The target is a bacterial JAB domain-containing protein.

Target sequence: MKAIFRINRALLDEIHSDLNRRHPFAVERVGFIACGAAALPDGYLLLAQSYHPVADEHYEEDLLVGAMMGSNAIRKSLQLAYQEPVSMFHVHRHEHRGKPHFSRVDVQESARFVPDFWKVRPNKPHGAIVLSHDSMSGAWWNPESKKAQSFAEMAVIGRPTFTYREEAWTLADRVSLAPTAMM

Starting binder sequence: MLTIEEKSDIIAKALKKELGSNVLIYEFDTYIEIVFKKPDGNYVDLENIDIENMDLEDLKKLVKEVIKKAQ

The predicted pose of the binder on its target:
Amino acid sequence: MKAIFRINRALLDEIHSDLNRRHPFAVERVGFIACGAAALPDGYLLLAQSYHPVADEHYEEDLLVGAMMGSNAIRKSLQLAYQEPVSMFHVHRHEHRGKPHFSRVDVQESARFVPDFWKVRPNKPHGAIVLSHDSMSGAWWNPESKKAQSFAEMAVIGRPTFTYREEAWTLADRVSLAPTAMM
Amino acid sequence: MLTIEEKSDIIAKALKKELGSNVLIYEFDTYIEIVFKKPDGNYVDLENIDIENMDLEDLKKLVKEVIKKAQ
């Protein structure tokens, strides 16, 4: 089972513009991408449709890490998935150029909200996208296996279109995932 | 004679005229992918096809077939 991700340049620029904004105490901004999901013979086509920034007041201060996305941000994103049959993707940006990588920590942090999205849309893939200044990576959770996988392909649609293929890294190299490891 | 971009624009204009904003067209190398958002909010992949060697009559035929699939 594989997934292909597609996003228009204009929407990606909107995401970068929001993630570039300074926050009073959060080190890093986050948001959510609502995607349409179309079936393929061997997986999913995930089509970014809208970006939903986390409002400034929905960041909570944390004594250890500085700031975290609060429960109101999650609640608001769940309302979106309730209203439309979408796949939801957390997005944040690493402050460098070149291909960003999903670390074990990145996958674990992203997995915290995937079960909540399955309560609303149990048969949709959900996941996370990490950006750099000029590239991207993503992970999606299969609703049947409950396991995280990289995208087979990610594309920024425009003139020109840019395509990003994942390297032959496995989730075993970054995250050891048994069915129960994701909860 | 026509560029990929020109062919894609012809297809997109014709499909959006008939199907509105529910049709999504993704231009990719020499291919286009055409996706339709159904009234229930779910998406259907209608077509993924190489247009590099299509002439205008081929494009018209493609548009008719896609509209038919969307109905």

All structures and binding outcomes here are predictions from computer models, not measurements.

Would E27Q tighten or loosen the binder's predicted grip on the target? Loosen it. E27, on the binder's first strand, forms a salt bridge with target R159 and a backbone hydrogen bond to target T161. Glutamine keeps the backbone bond but offers R159 only a neutral hydrogen bond, so the missing charge is the likely cost.

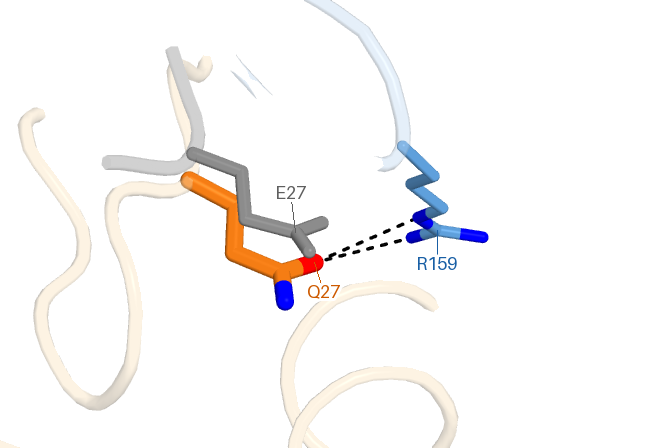
E27Q beside target R159, with the old side chain in gray, the new one in orange and target residues in blue. Dashes in these pictures mark polar contacts in a single prediction; a bond that most other predictions lack is treated as absent in the text.

How does E33L affect the bound state? It is predicted to be strongly destabilised. E33, on the binder's second strand, makes a salt bridge with target R6. Leucine cannot pair with that charge, and the model no longer settles on a reliable binding position.

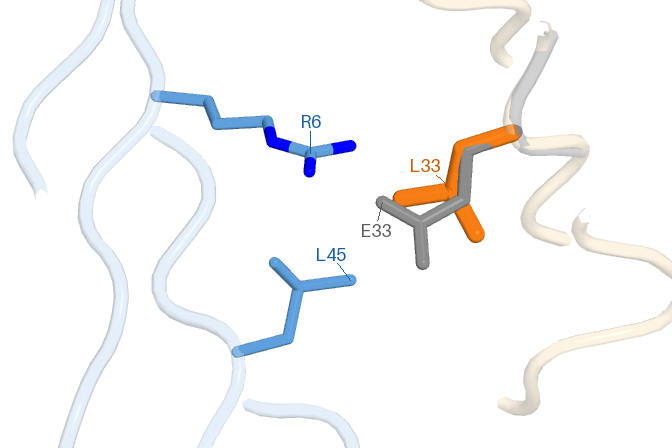
E33L laid onto the earlier design's pose, with target R6 and L45.

Does the E33K variant bind more tightly than the best design so far? No, far less tightly, the model predicts. Again the binder cannot be placed with confidence. Swapping glutamate for lysine removes the salt bridge and probably sets a positive charge against target R6.

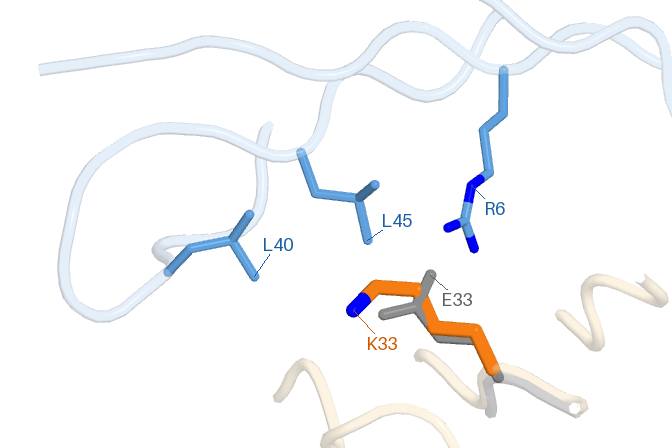
E33K laid onto the earlier design's pose, with target R6, L40 and L45.

Would L24E strengthen or weaken the modelled hold? Weaken it greatly. Binder L24, on the first strand, only grazes target L47 and Q49, yet glutamate here leaves the binding position uncertain. So little contact hardly explains the loss, though a negative charge may be costly beside two residues that cannot balance it.

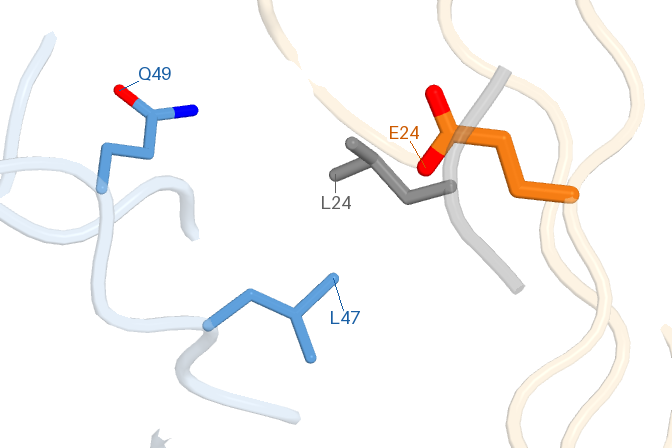
L24E with target L47 and Q49.

What does N42E do to the bound state? It stabilises it, in the model. N42, on the binder's third strand, hydrogen-bonds to target K124. Glutamate turns that into a salt bridge and also rests against target P85, so its charge and extra length both seem useful. N42E is carried forward.

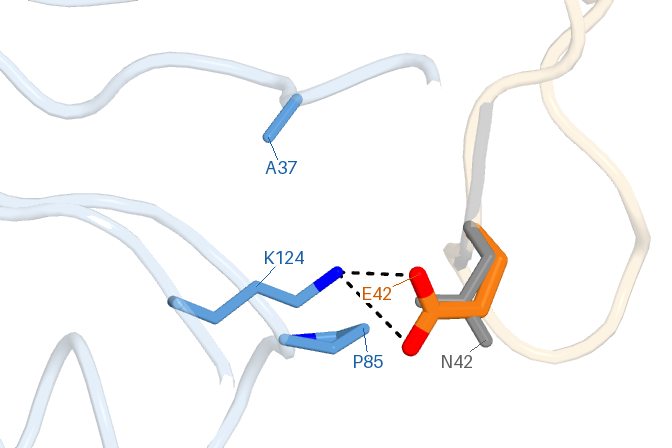
N42E with target A37, P85 and K124.

Is the D45L variant expected to bind more tightly than the best design so far? Yes, more tightly. Binder D45, also on the third strand, lies against target L40. The leucine only brushes target A38, L40 and L45, so added packing is not an obvious explanation. The gain may come from taking a charge off a greasy patch. D45L is kept alongside N42E.

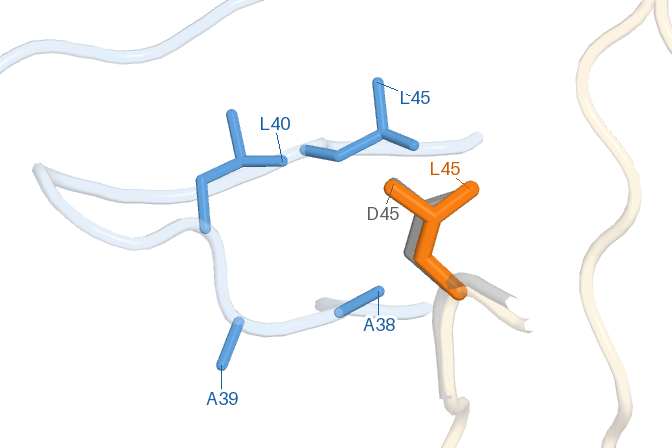
D45L with target A38, A39, L40 and L45.

Would Y43V tighten or loosen the grip? The prediction is that it loosens it. Y43, on the binder's third strand, lies across target G36, A38 and Q49. Valine touches G36, A37 and A38 but does not reach Q49, and binder Y26 loses a hydrogen bond to Q49 too. The small residues on this stretch of target seem to leave room that a broad ring fills better.

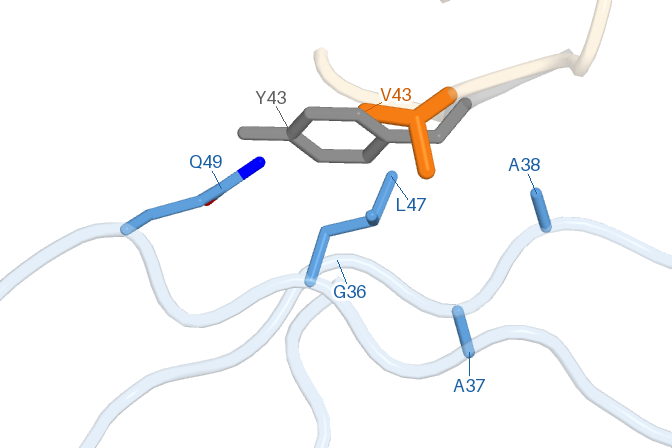
Y43V with target G36, A37, A38, L47 and Q49.

What is the impact of L24Q on the bound state? It is predicted to be stabilised. Where the binder's leucine only skims target Q49, glutamine hydrogen-bonds to it. Nearby, binder Y43 gains its own hydrogen bond to Q49 and packs against target L47, while binder L45 settles against target L45. Glutamine is shaped like the glutamate tried earlier, but it is neutral and can donate a hydrogen bond, which may explain the difference. L24Q joins N42E and D45L.

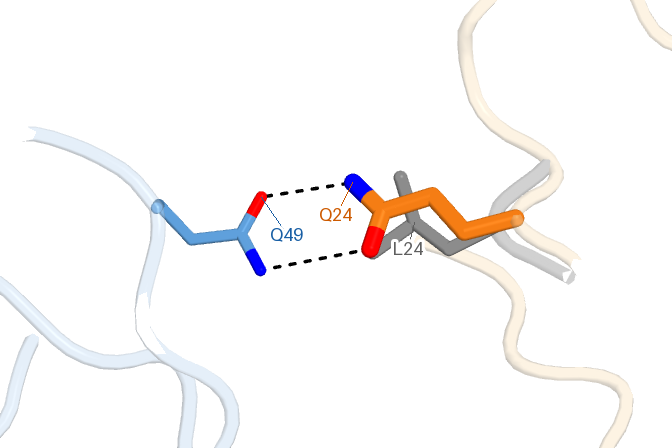
L24Q with target Q49.

Does the E27T variant bind more tightly than the best design so far? No, less tightly, by prediction. The short, neutral threonine preserves the backbone bond to target T161 but gives up both the salt bridge and the packing that glutamate has with target R159. Binder E5, in the helix, also loses its backbone hydrogen bond to R159, suggesting that E27 helps hold the arginine in place.

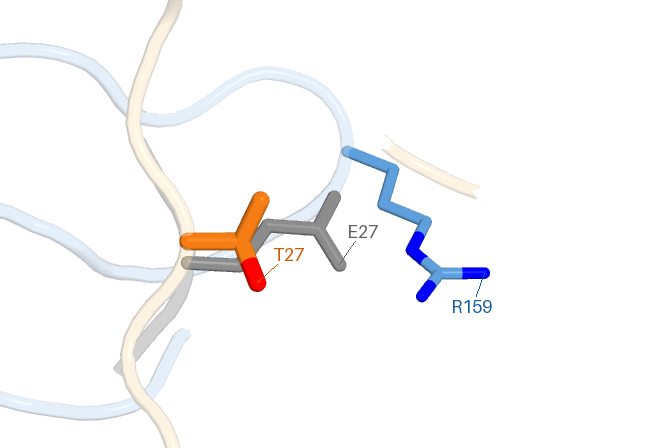
E27T with target R159.

Would E33D firm up or relax the computed grip? Relax it. Aspartate still forms the salt bridge to target R6, but binder F28 loses contact with target I157, and binder Y43 with target L47. Perhaps the binder has to shift for the shorter acid to reach, sacrificing packing elsewhere.

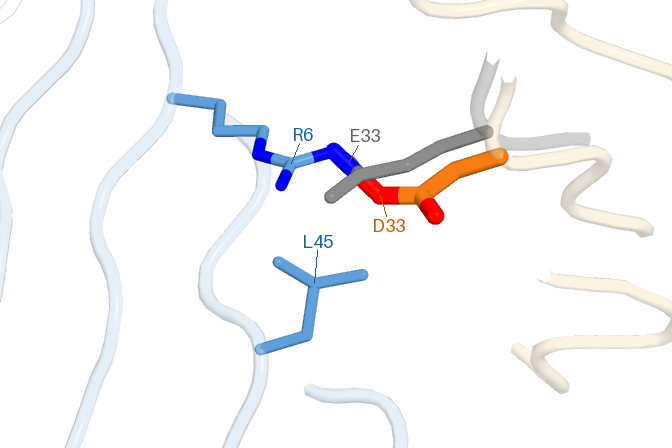
E33D with target R6 and L45.

How does the bound state respond to D9E? It is heavily destabilised in the model. D9, in the binder's helix, forms another salt bridge with target R159. Glutamate has the same charge but makes no lasting contact with the target. Binder E5 loses its backbone bond to R159, and binder Y43 its packing on target L47. Length appears to matter here too, this time in favor of the shorter acid.

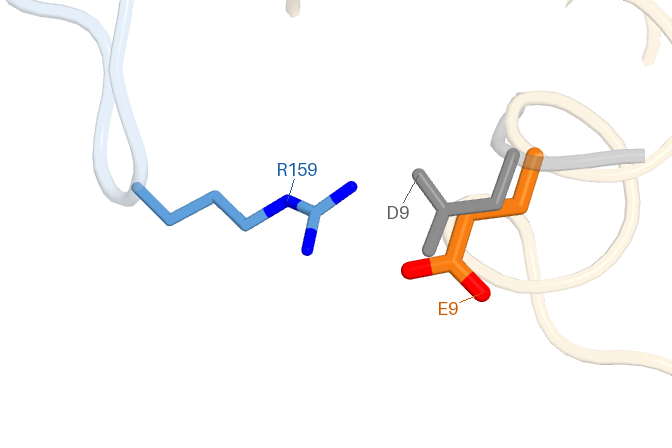
D9E with target R159.

Is the Y26F variant predicted to bind more tightly than the best design so far? No, less tightly. Y26, on the binder's first strand, packs against target R6, L47 and I157 and hydrogen-bonds to Q49. Phenylalanine, lacking the hydroxyl, retains only L47 and I157. Binder F28, Y43 and L45 also lose their respective contacts with target A155, L47 and L45. The hydroxyl may help seat both the ring and its neighbours.

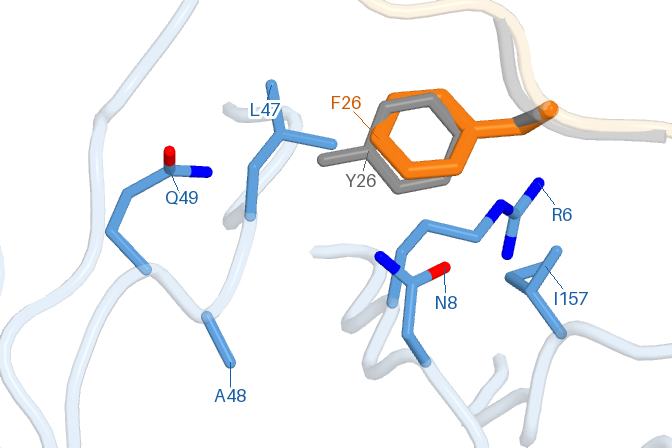
Y26F with target R6, N8, L47, A48, Q49 and I157.

Would Y43L tighten or loosen the modelled hold? Loosen it considerably. The binder's tyrosine now covers target G36, A38, L47 and Q49 and hydrogen-bonds to Q49, whereas leucine reaches only G36 and L47. Binder Y26 also comes away from target R6, and binder L45 from target L45. As with valine, a greasy side chain seems a poor substitute for a flat ring with a polar tip.

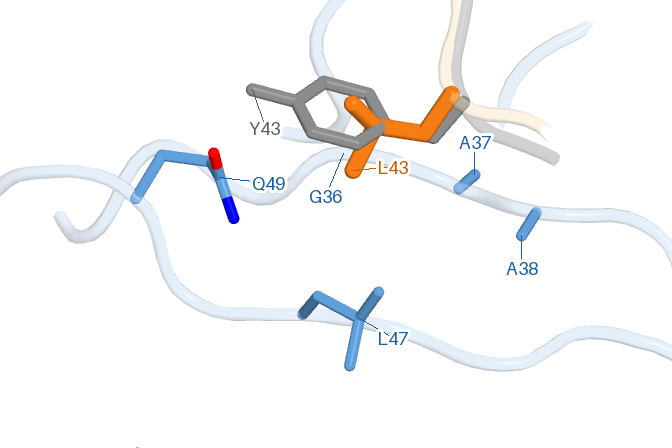
Y43L with target G36, A37, A38, L47 and Q49.

What effect does E27G have on the bound state? It is predicted to be greatly destabilised. The backbone bond to target T161 survives, but glutamate's salt bridge and packing with target R159 vanish. So do binder E5's backbone bond to R159 and binder Y43's contact with target L47. Glycine may also make the strand floppier, which would add to the cost of the lost charge.

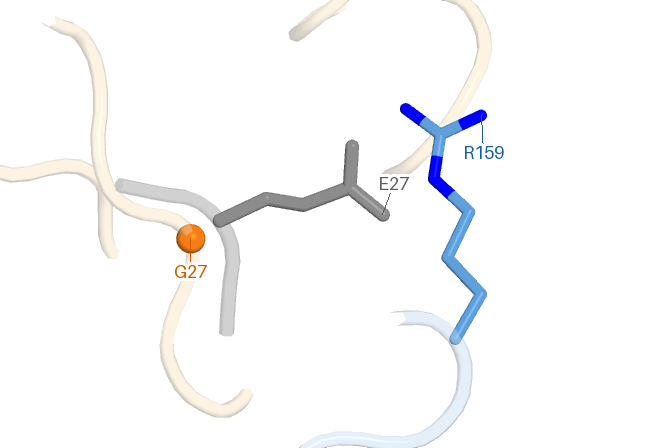
E27G with target R159.

Does the E42S variant bind more tightly than the best design so far? No, the model has it binding much less tightly. Serine loses the salt bridge to target K124 and only grazes target P85, while binder F28 and Y43 lose their packing on target I157 and L47 respectively. Taken with N42E, this step suggests that the position needs both reach and negative charge.

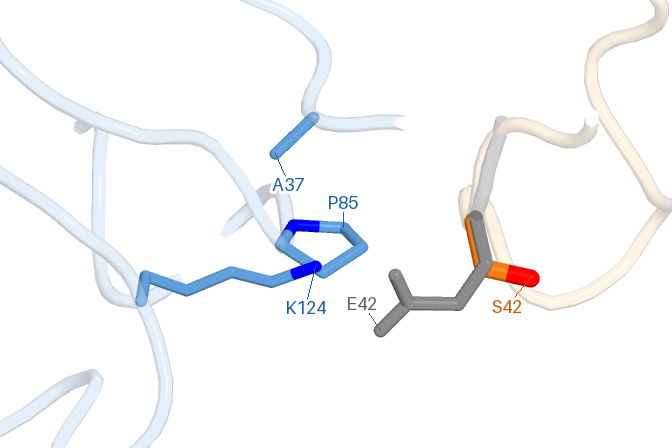
E42S with target A37, P85 and K124.

The best design overall carries L24Q+N42E+D45L. It is predicted to bind far better than the starting design, with a confidently modelled interface.

Final binder sequence: MLTIEEKSDIIAKALKKELGSNVQIYEFDTYIEIVFKKPDGEYVLLENIDIENMDLEDLKKLVKEVIKKAQ

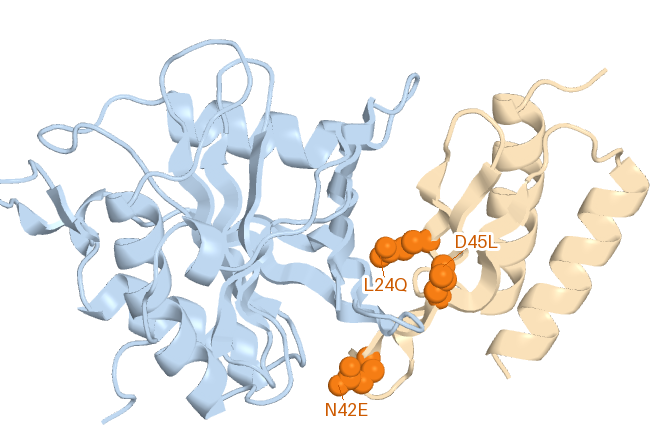
The whole final complex, with the target in pale blue, the binder in pale orange and the side chains that differ from the start as orange spheres.

The predictions favor a binder that meets this target's positive charges with acids of suitable length: D9 and E27 for target R159, E33 for target R6, and E42 for target K124. Alongside these, they favor tyrosines at binder positions 26 and 43, which pack around target L47 and join neutral Q24 in hydrogen-bonding to target Q49. Leucine is preferred to aspartate at binder position 45, by the greasy patch of target A38, L40 and L45. Binder E5, F28, V35 and K37 also contact the target, but no step tests them.

The changes to avoid, according to the models, are neutralising or reversing those acids, swapping aspartate and glutamate at binder positions 9 or 33, putting a negative charge at 24, and trading either tyrosine for a purely hydrophobic side chain.